A nanobody against RimM, one substitution set at a time

The starting design is a nanobody that rests its CDR1 and CDR3 loops on a largely hydrophobic patch of RimM, a 16S rRNA processing protein from Bacillota. The structures and binding effects described here are plausible, but all are computed and none is measured.

Target: MDKITIIRRIKVKAIVTERLKQELVQQIQEGIKKMEMELSFLEQRNKKALTELTLKASPQVQAVREQFEWEKKKREEGKATLLEQLKKINVLEEGQEVLQGEVEGPVEIKLGDSWDGVLDKEIVIKDGVVVNIR

Starting nanobody: QVQLVESGGGLVQAGGSLRLSCAASGYTFIISAMGWYRQAPGKERELVAGIYRSSGRTYYADSVKGRFTISRDNAKNTVYLQMNSLKPEDTAVYYCAARNFLLNIFLYWGQGTQVTVSS

Computed backbone of the complex, before any changes:
Amino acid sequence: MDKITIIRRIKVKAIVTERLKQELVQQIQEGIKKMEMELSFLEQRNKKALTELTLKASPQVQAVREQFEWEKKKREEGKATLLEQLKKINVLEEGQEVLQGEVEGPVEIKLGDSWDGVLDKEIVIKDGVVVNIR
Amino acid sequence: QVQLVESGGGLVQAGGSLRLSCAASGYTFIISAMGWYRQAPGKERELVAGIYRSSGRTYYADSVKGRFTISRDNAKNTVYLQMNSLKPEDTAVYYCAARNFLLNIFLYWGQGTQVTVSS
């Protein structure tokens, strides 16, 4: 017997392309725009509700104020997260390899194979196409 | 662009079951994980379950572990959430979400599907 099959977890790396960066930027910008729109709607809706409850000295005014501030804070935090992610995308260099994930599957080992080559096997993909197996 | 479309929500009696589906389309190569979040009125959106696209590893919120099962069909770019032993506290809008492999956040979201569990 001059070969054996083992099960390995194999790293999958992706090449950063202009298409990949453009897709990410567009989606992040849409997310930011959505957060800004939701903040605008939230402000207008709650302005009237808080004013009426305050004029009536309603016992609910504090609870409504707290809910509004919590909803506002969540959206502001979401927007800040998206802006930070946009910065990360802008500094990625086209052509660099990034870890996408891993897959598990059978790998054949034969007499004469490099042991380091067996241990370090990787799959490289570019825009959904396998372009290197090393 | 990545688009996520949910289906399978509805009204069900406590103790009953529902199966949610989420189909992804567009530039789906970028997706590294898909999952489900839910949001009840006045509550924060919370993670329910997720599955990694490549490895198939799953994870669940403690509140649904043992009752809900997430699965995938990579050929259809679809994930499923089988919800069993439903409780009134499971009532929420359920959102499909996807994470890309470059960012450690769920960036893509569906429109949501209502699940209502009556007692």

Numbering runs sequentially along each chain, with no antibody scheme. In CDR1, Tyr27 lies on target Arg19, Leu20 and Glu23, while Phe29 reaches target Ile125, Asp127 and Gly128. CDR3 spreads Phe101, Leu102 and Leu103 across target Ala14, Leu24, Ile89, Leu92 and Val98, and framework Glu44 meets target Trp70 and Lys74. Each trial modifies the best design so far, the template.

The first trial is Phe29Tyr. Besides its side-chain contacts, Phe29 makes a backbone hydrogen bond to target Gln100. The modelled interaction gets stronger, and this becomes the template. Tyr29 keeps the packing and adds target Leu20; the backbone bond goes, but nanobody Ser54 now bonds to Gln100. A hydroxylated ring may suit this partly polar edge.

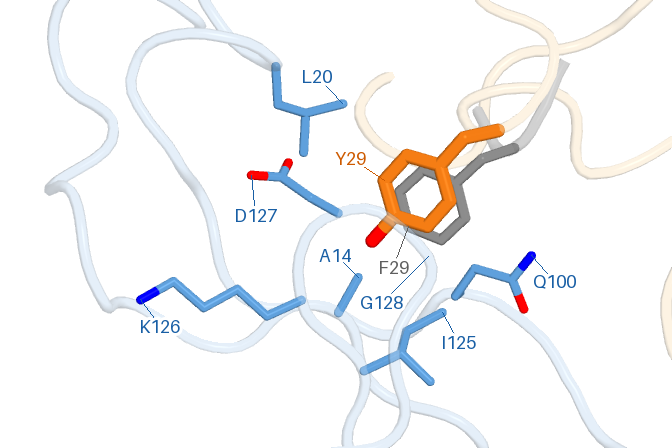
Phe29Tyr near target Leu20, Gln100, Ile125 and Asp127, with the old side chain gray, the new one orange and target residues blue. Throughout, dashed lines are the polar contacts of just the one model drawn; the text counts only contacts that most of the models share.

Tyr27Phe/Phe101Tyr alters one ring lying on target Arg19, Leu20 and Glu23, and another on target Ala14, Leu20, Val98 and Gln100. The pair is predicted to be deleterious. Position 27 loses Arg19, position 101 loses Leu20, and Tyr29 leaves target Ile125. Thinner packing probably accounts for it, though neither substitution can be singled out.

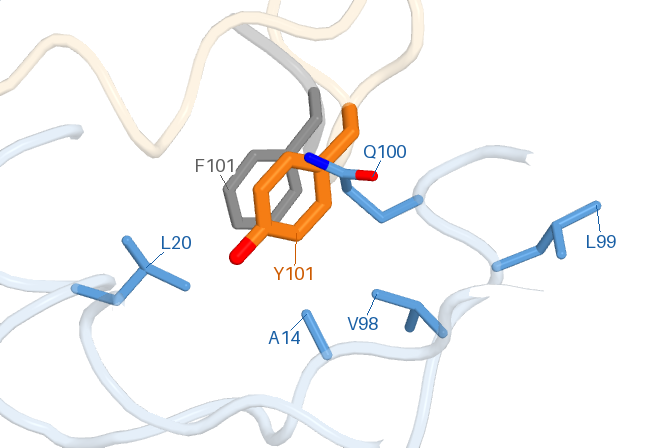
Phe101Tyr beside target Ala14, Leu20, Val98 and Gln100.

Tyr27Glu/Tyr29Asp/Phe101Thr/Leu103Tyr replaces those same rings, along with Tyr29 on target Ile125 and Leu103 on target Leu24, Gln85 and Ile89. The modelled interaction gets much weaker, with no reliable pose. Stripping three aromatics likely costs hydrophobic burial, and Asp29 could be repelled by target Asp127.

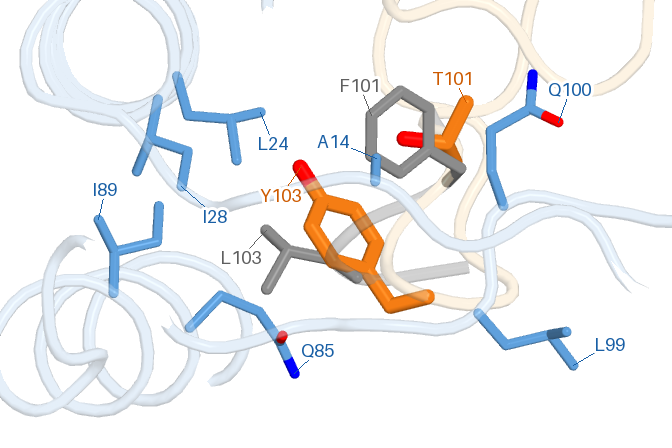
Leu103Tyr and Phe101Thr laid onto the template's pose, near target Ala14, Leu24, Ile89 and Gln100.

Leu102Phe enlarges the CDR3 residue seated among target Leu20, Leu24, Leu92 and Val98. It is predicted to be deleterious. The ring keeps Leu24 and Leu92 and reaches Ile89, but leaves Leu20 and Val98, while nanobody Leu103 trades Ile89 for Ile28. In this arrangement the ring seems to fit less well and to displace its neighbour.

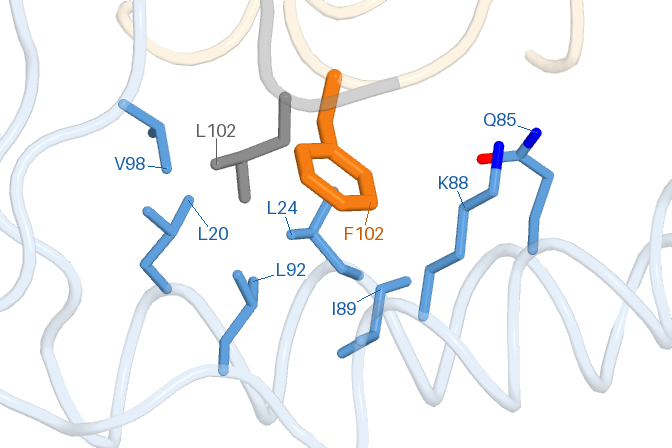
Leu102Phe among target Leu20, Leu24, Ile89, Leu92 and Val98.

Tyr27Gly/Arg53Leu removes the ring on target Arg19, Leu20 and Glu23, plus a CDR2 arginine with no lasting target contact. The modelled interaction gets stronger, and both substitutions enter the template. Neither new residue holds onto the target, but the backbones of nanobody Tyr29 and Ile31 now hydrogen-bond to target Gln100, while Gln1 loses its bonds. Glycine may let CDR1 settle differently, though the two substitutions are not tested apart.

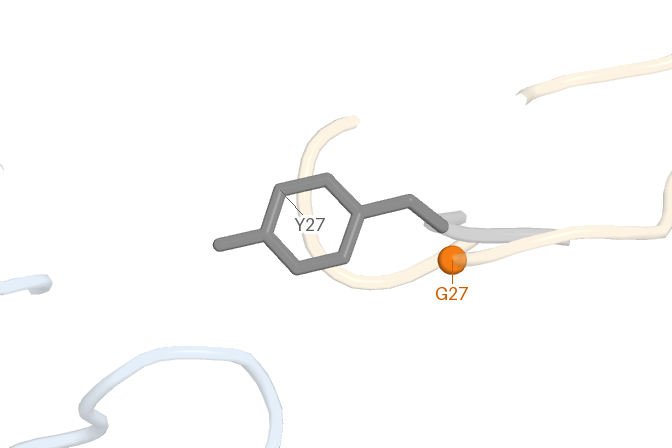
Tyr27Gly, with the old nanobody laid onto the new pose and no target residue close enough to draw.

In Ile30Arg/Leu103Phe, the isoleucine only grazes target Leu20 and Gln100, and the leucine rests on target Gln85 and Ile89. The prediction is strongly deleterious. The pose shifts: Phe103 adds target Leu24 and Ile28, Arg30 makes only glancing contacts, and Tyr29 leaves target Asp127 and Gly128 for Val12 and a backbone bond with Glu102. These contacts do not explain so large a loss.

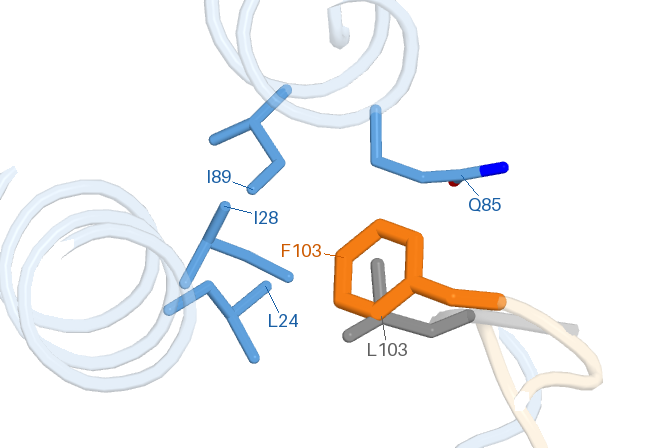
Leu103Phe against target Leu24, Ile28, Gln85 and Ile89.

Leu102Phe is tried on the newer template, where the leucine still touches target Leu20, Leu24, Leu92 and Val98. The modelled interaction gets much weaker, and the nanobody cannot be placed with confidence. As a lone change, the ring may be too bulky for this seat.

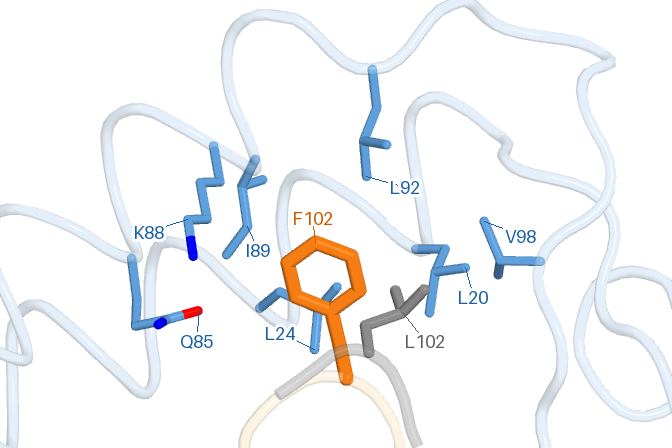
Leu102Phe with target Leu20, Leu24, Leu92 and Val98.

Phe101Met puts a flexible chain in place of the ring on target Ala14, Leu20, Val98 and Gln100. This is predicted to be strongly deleterious, and no dependable pose emerges. The template's pose probably relies on that broad, rigid surface.

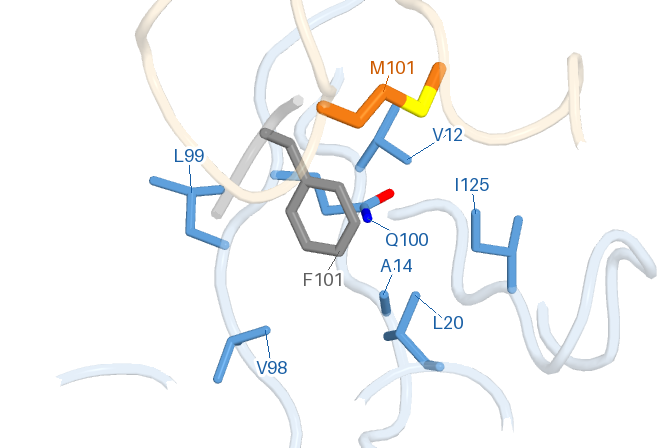
Phe101Met near target Ala14, Leu20, Val98 and Gln100.

Ile31Phe/Asn104Val changes a residue whose backbone bonds to target Gln100 and another that just brushes target Gln85. The modelled interaction weakens greatly, leaving the pose uncertain. Such sparse side-chain contacts offer no explanation, though loop shape may be disturbed.

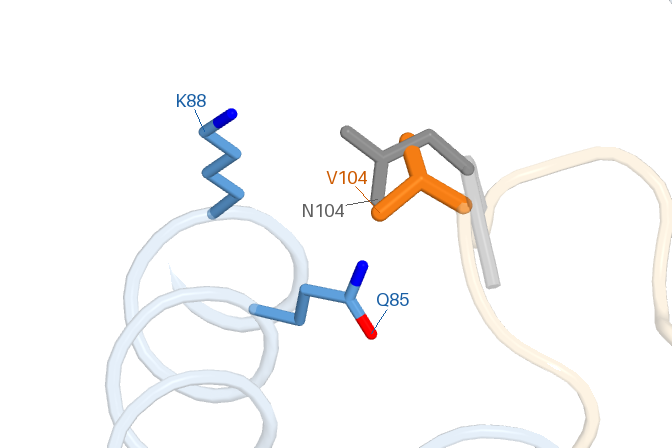
Asn104Val beside target Gln85 and Lys88.

Asn100Pro/Phe101Tyr/Leu102Phe/Tyr108Ile rewrites much of CDR3: Asn100 on target Leu24, the hydrophobic pair around target Leu20 and Val98, and Tyr108 on target Gln27. The set is predicted to be strongly deleterious, with no trustworthy placement. Proline may constrain the loop, but Leu102Phe alone already does comparable harm on this template.

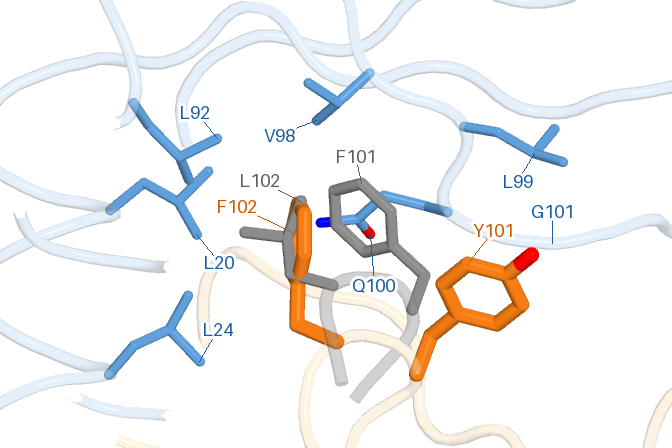
Leu102Phe and Phe101Tyr near target Leu20, Leu24, Leu92, Val98 and Gln100.

Leu103Phe alone enlarges the residue on target Gln85 and Ile89. Again the modelled interaction gets much weaker, without a settled pose. Presumably the ring is hard to accommodate while its CDR3 neighbours stay as they are.

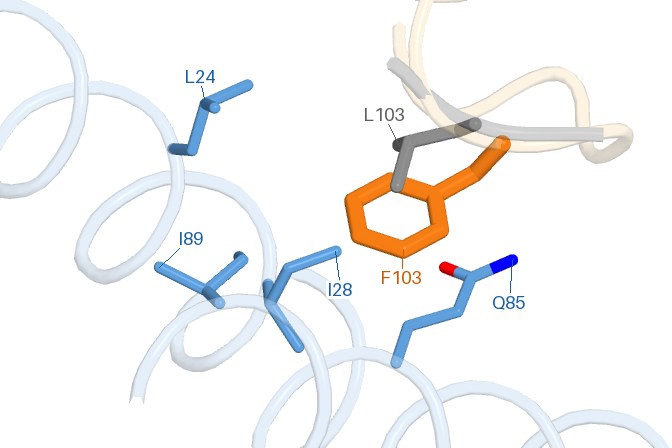
Leu103Phe near target Leu24, Ile28, Gln85 and Ile89.

Leu102Gly/Asn104His deletes the side chain among target Leu20, Leu24, Leu92 and Val98, and replaces the asparagine skimming target Gln85. The predicted effect is strongly deleterious. The nanobody docks differently, with the Gly102 backbone bonded to target Gln27 and His104 faintly touching target Leu99 and Gln100. Loss of a hydrophobic anchor is the likely cause.

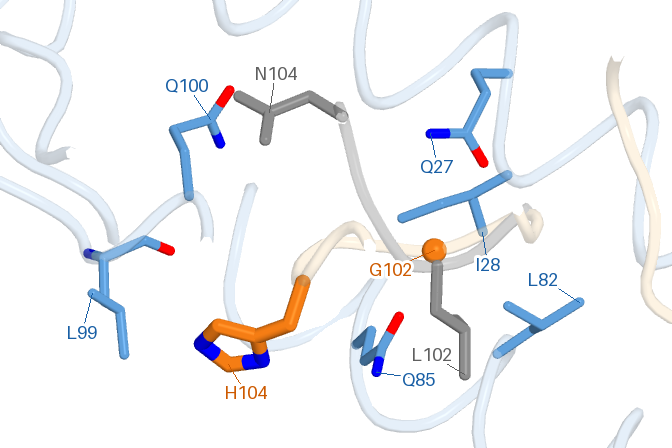
Leu102Gly and Asn104His, with the old nanobody laid onto the new pose, near target Gln27, Gln85, Leu99 and Gln100.

Tyr29Phe/Ser32Gly/Phe101Leu/Leu102Val trims the ring on target Ile125, Asp127 and Gly128, a serine grazing target Gln100, and both residues around target Leu20 and Val98. The modelled interaction gets much weaker and the placement is unreliable. The smaller side chains may together leave the patch underfilled.

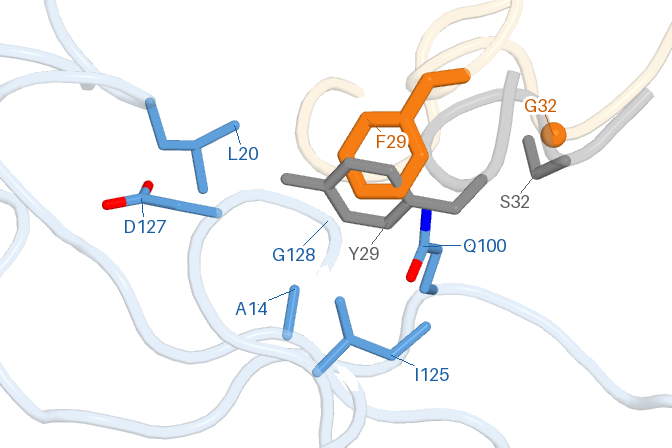
Tyr29Phe and Ser32Gly near target Gln100, Ile125, Asp127 and Gly128.

Tyr29Ser/Phe101Ile removes the rings covering target Ile125 and target Ala14, respectively. It too is predicted to be strongly deleterious, and yields no credible pose. Neither replacement is likely to cover as much surface.

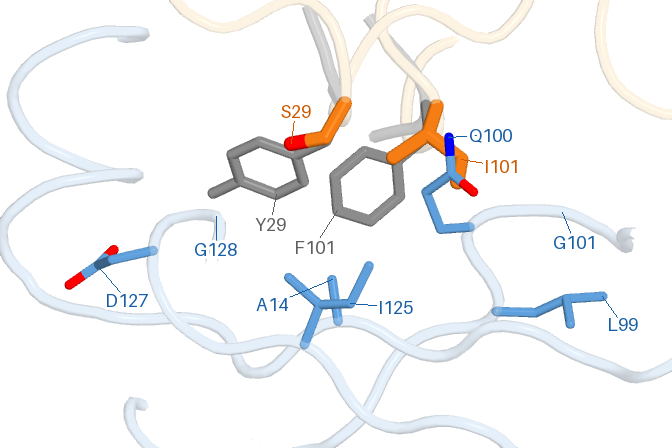
Phe101Ile and Tyr29Ser laid onto the template's pose, near target Ala14, Gln100, Ile125 and Asp127.

Ile30Arg/Phe101Met/Leu102Phe/Leu103Phe changes the isoleucine grazing target Leu20 and Gln100, and the three CDR3 residues spanning the patch from target Ala14 to Ile89. The modelled interaction gets stronger, and all four join the template. The pose shifts, laying Met101 along the target strand from Leu99 to Glu102. Phe102 contacts target Leu24, Lys88 and Leu92, and Phe103 covers target Leu24, Ile28, Gln85 and Ile89, its backbone bonded to Lys88. Tyr29 moves onto target Val12 and pairs backbones with Glu102, while Arg30 touches only lightly.

Each CDR3 substitution was predicted to be deleterious alone, as was Ile30Arg/Leu103Phe, so the gain appears cooperative. Perhaps methionine moving onto the strand makes room for both rings between the helices.

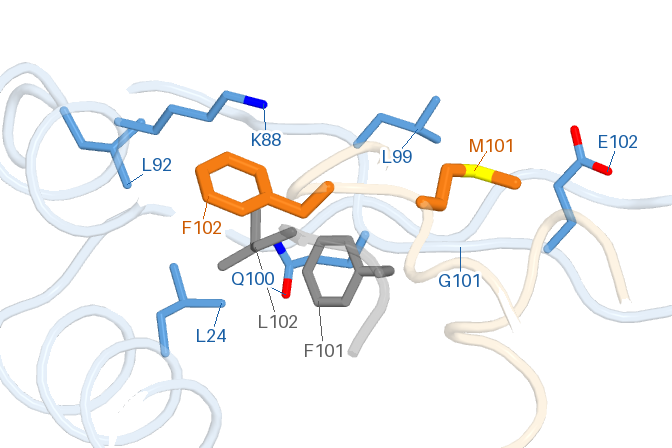
Leu102Phe and Phe101Met with target Leu24, Lys88, Leu92 and Leu99 through Glu102.

Tyr29His/Leu53Phe/Asn104Ser/Ile105Val alters the tyrosine on target Val12, two residues brushing target Arg9 and Lys88, and the isoleucine on target Gln85. The prediction is strongly deleterious, with no well-defined pose. Reduced packing at 29 or 105 could be responsible, but the four cannot be disentangled.

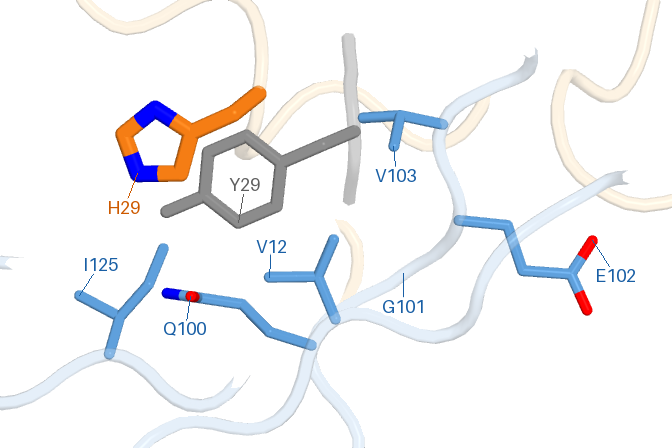
Tyr29His near target Val12, Gln100, Glu102 and Ile125.

Tyr29Leu changes only the residue that lies on target Val12 and pairs with the Glu102 backbone. The modelled interaction gets much weaker, and no convincing pose remains. Leucine could make the same backbone bond, so the aromatic side chain probably helps hold CDR1 there.

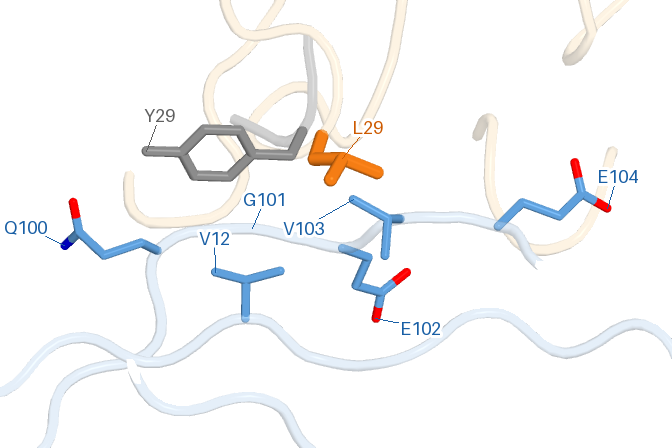
Tyr29Leu laid onto the template's pose, near target Val12 and Gln100 through Glu104.

The best design overall carries Tyr27Gly/Phe29Tyr/Ile30Arg/Arg53Leu/Phe101Met/Leu102Phe/Leu103Phe. Its modelled interaction is much stronger than the starting one, although the interface is predicted with only moderate confidence.

Final nanobody: QVQLVESGGGLVQAGGSLRLSCAASGGTYRISAMGWYRQAPGKERELVAGIYLSSGRTYYADSVKGRFTISRDNAKNTVYLQMNSLKPEDTAVYYCAARNMFFNIFLYWGQGTQVTVSS

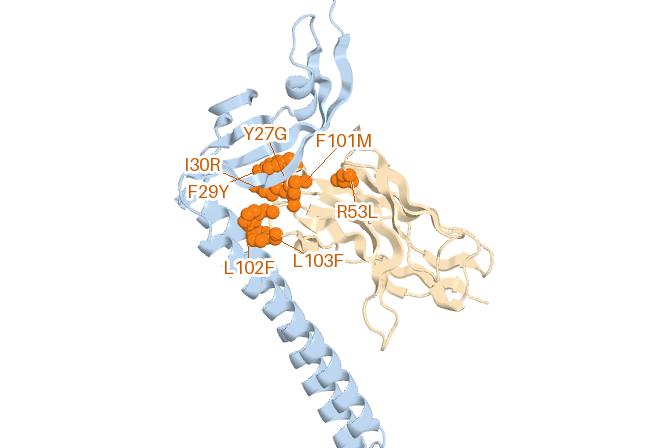
The final complex, with the target pale blue, the nanobody pale orange and side chains that differ from the start as orange spheres.

For this target, the predictions favor a hydrophobic CDR3 tip: phenylalanines at 102 and 103 over target Leu24, Ile28, Ile89 and Leu92, and methionine at 101 along the adjoining strand, introduced together and with Arg30 alongside. They favor tyrosine at 29, on target Val12 and paired with the Glu102 backbone, while position 27 needs no ring. At the rim, nanobody Asn100 and Tyr108 hydrogen-bond to target Gln27, Ile105 rests on target Gln85, and Glu44 forms a salt bridge with target Lys74, though no trial isolates these. The predictions disfavor small, charged or aliphatic residues at 29, shrinking 102, and changing the CDR3 tip piecemeal.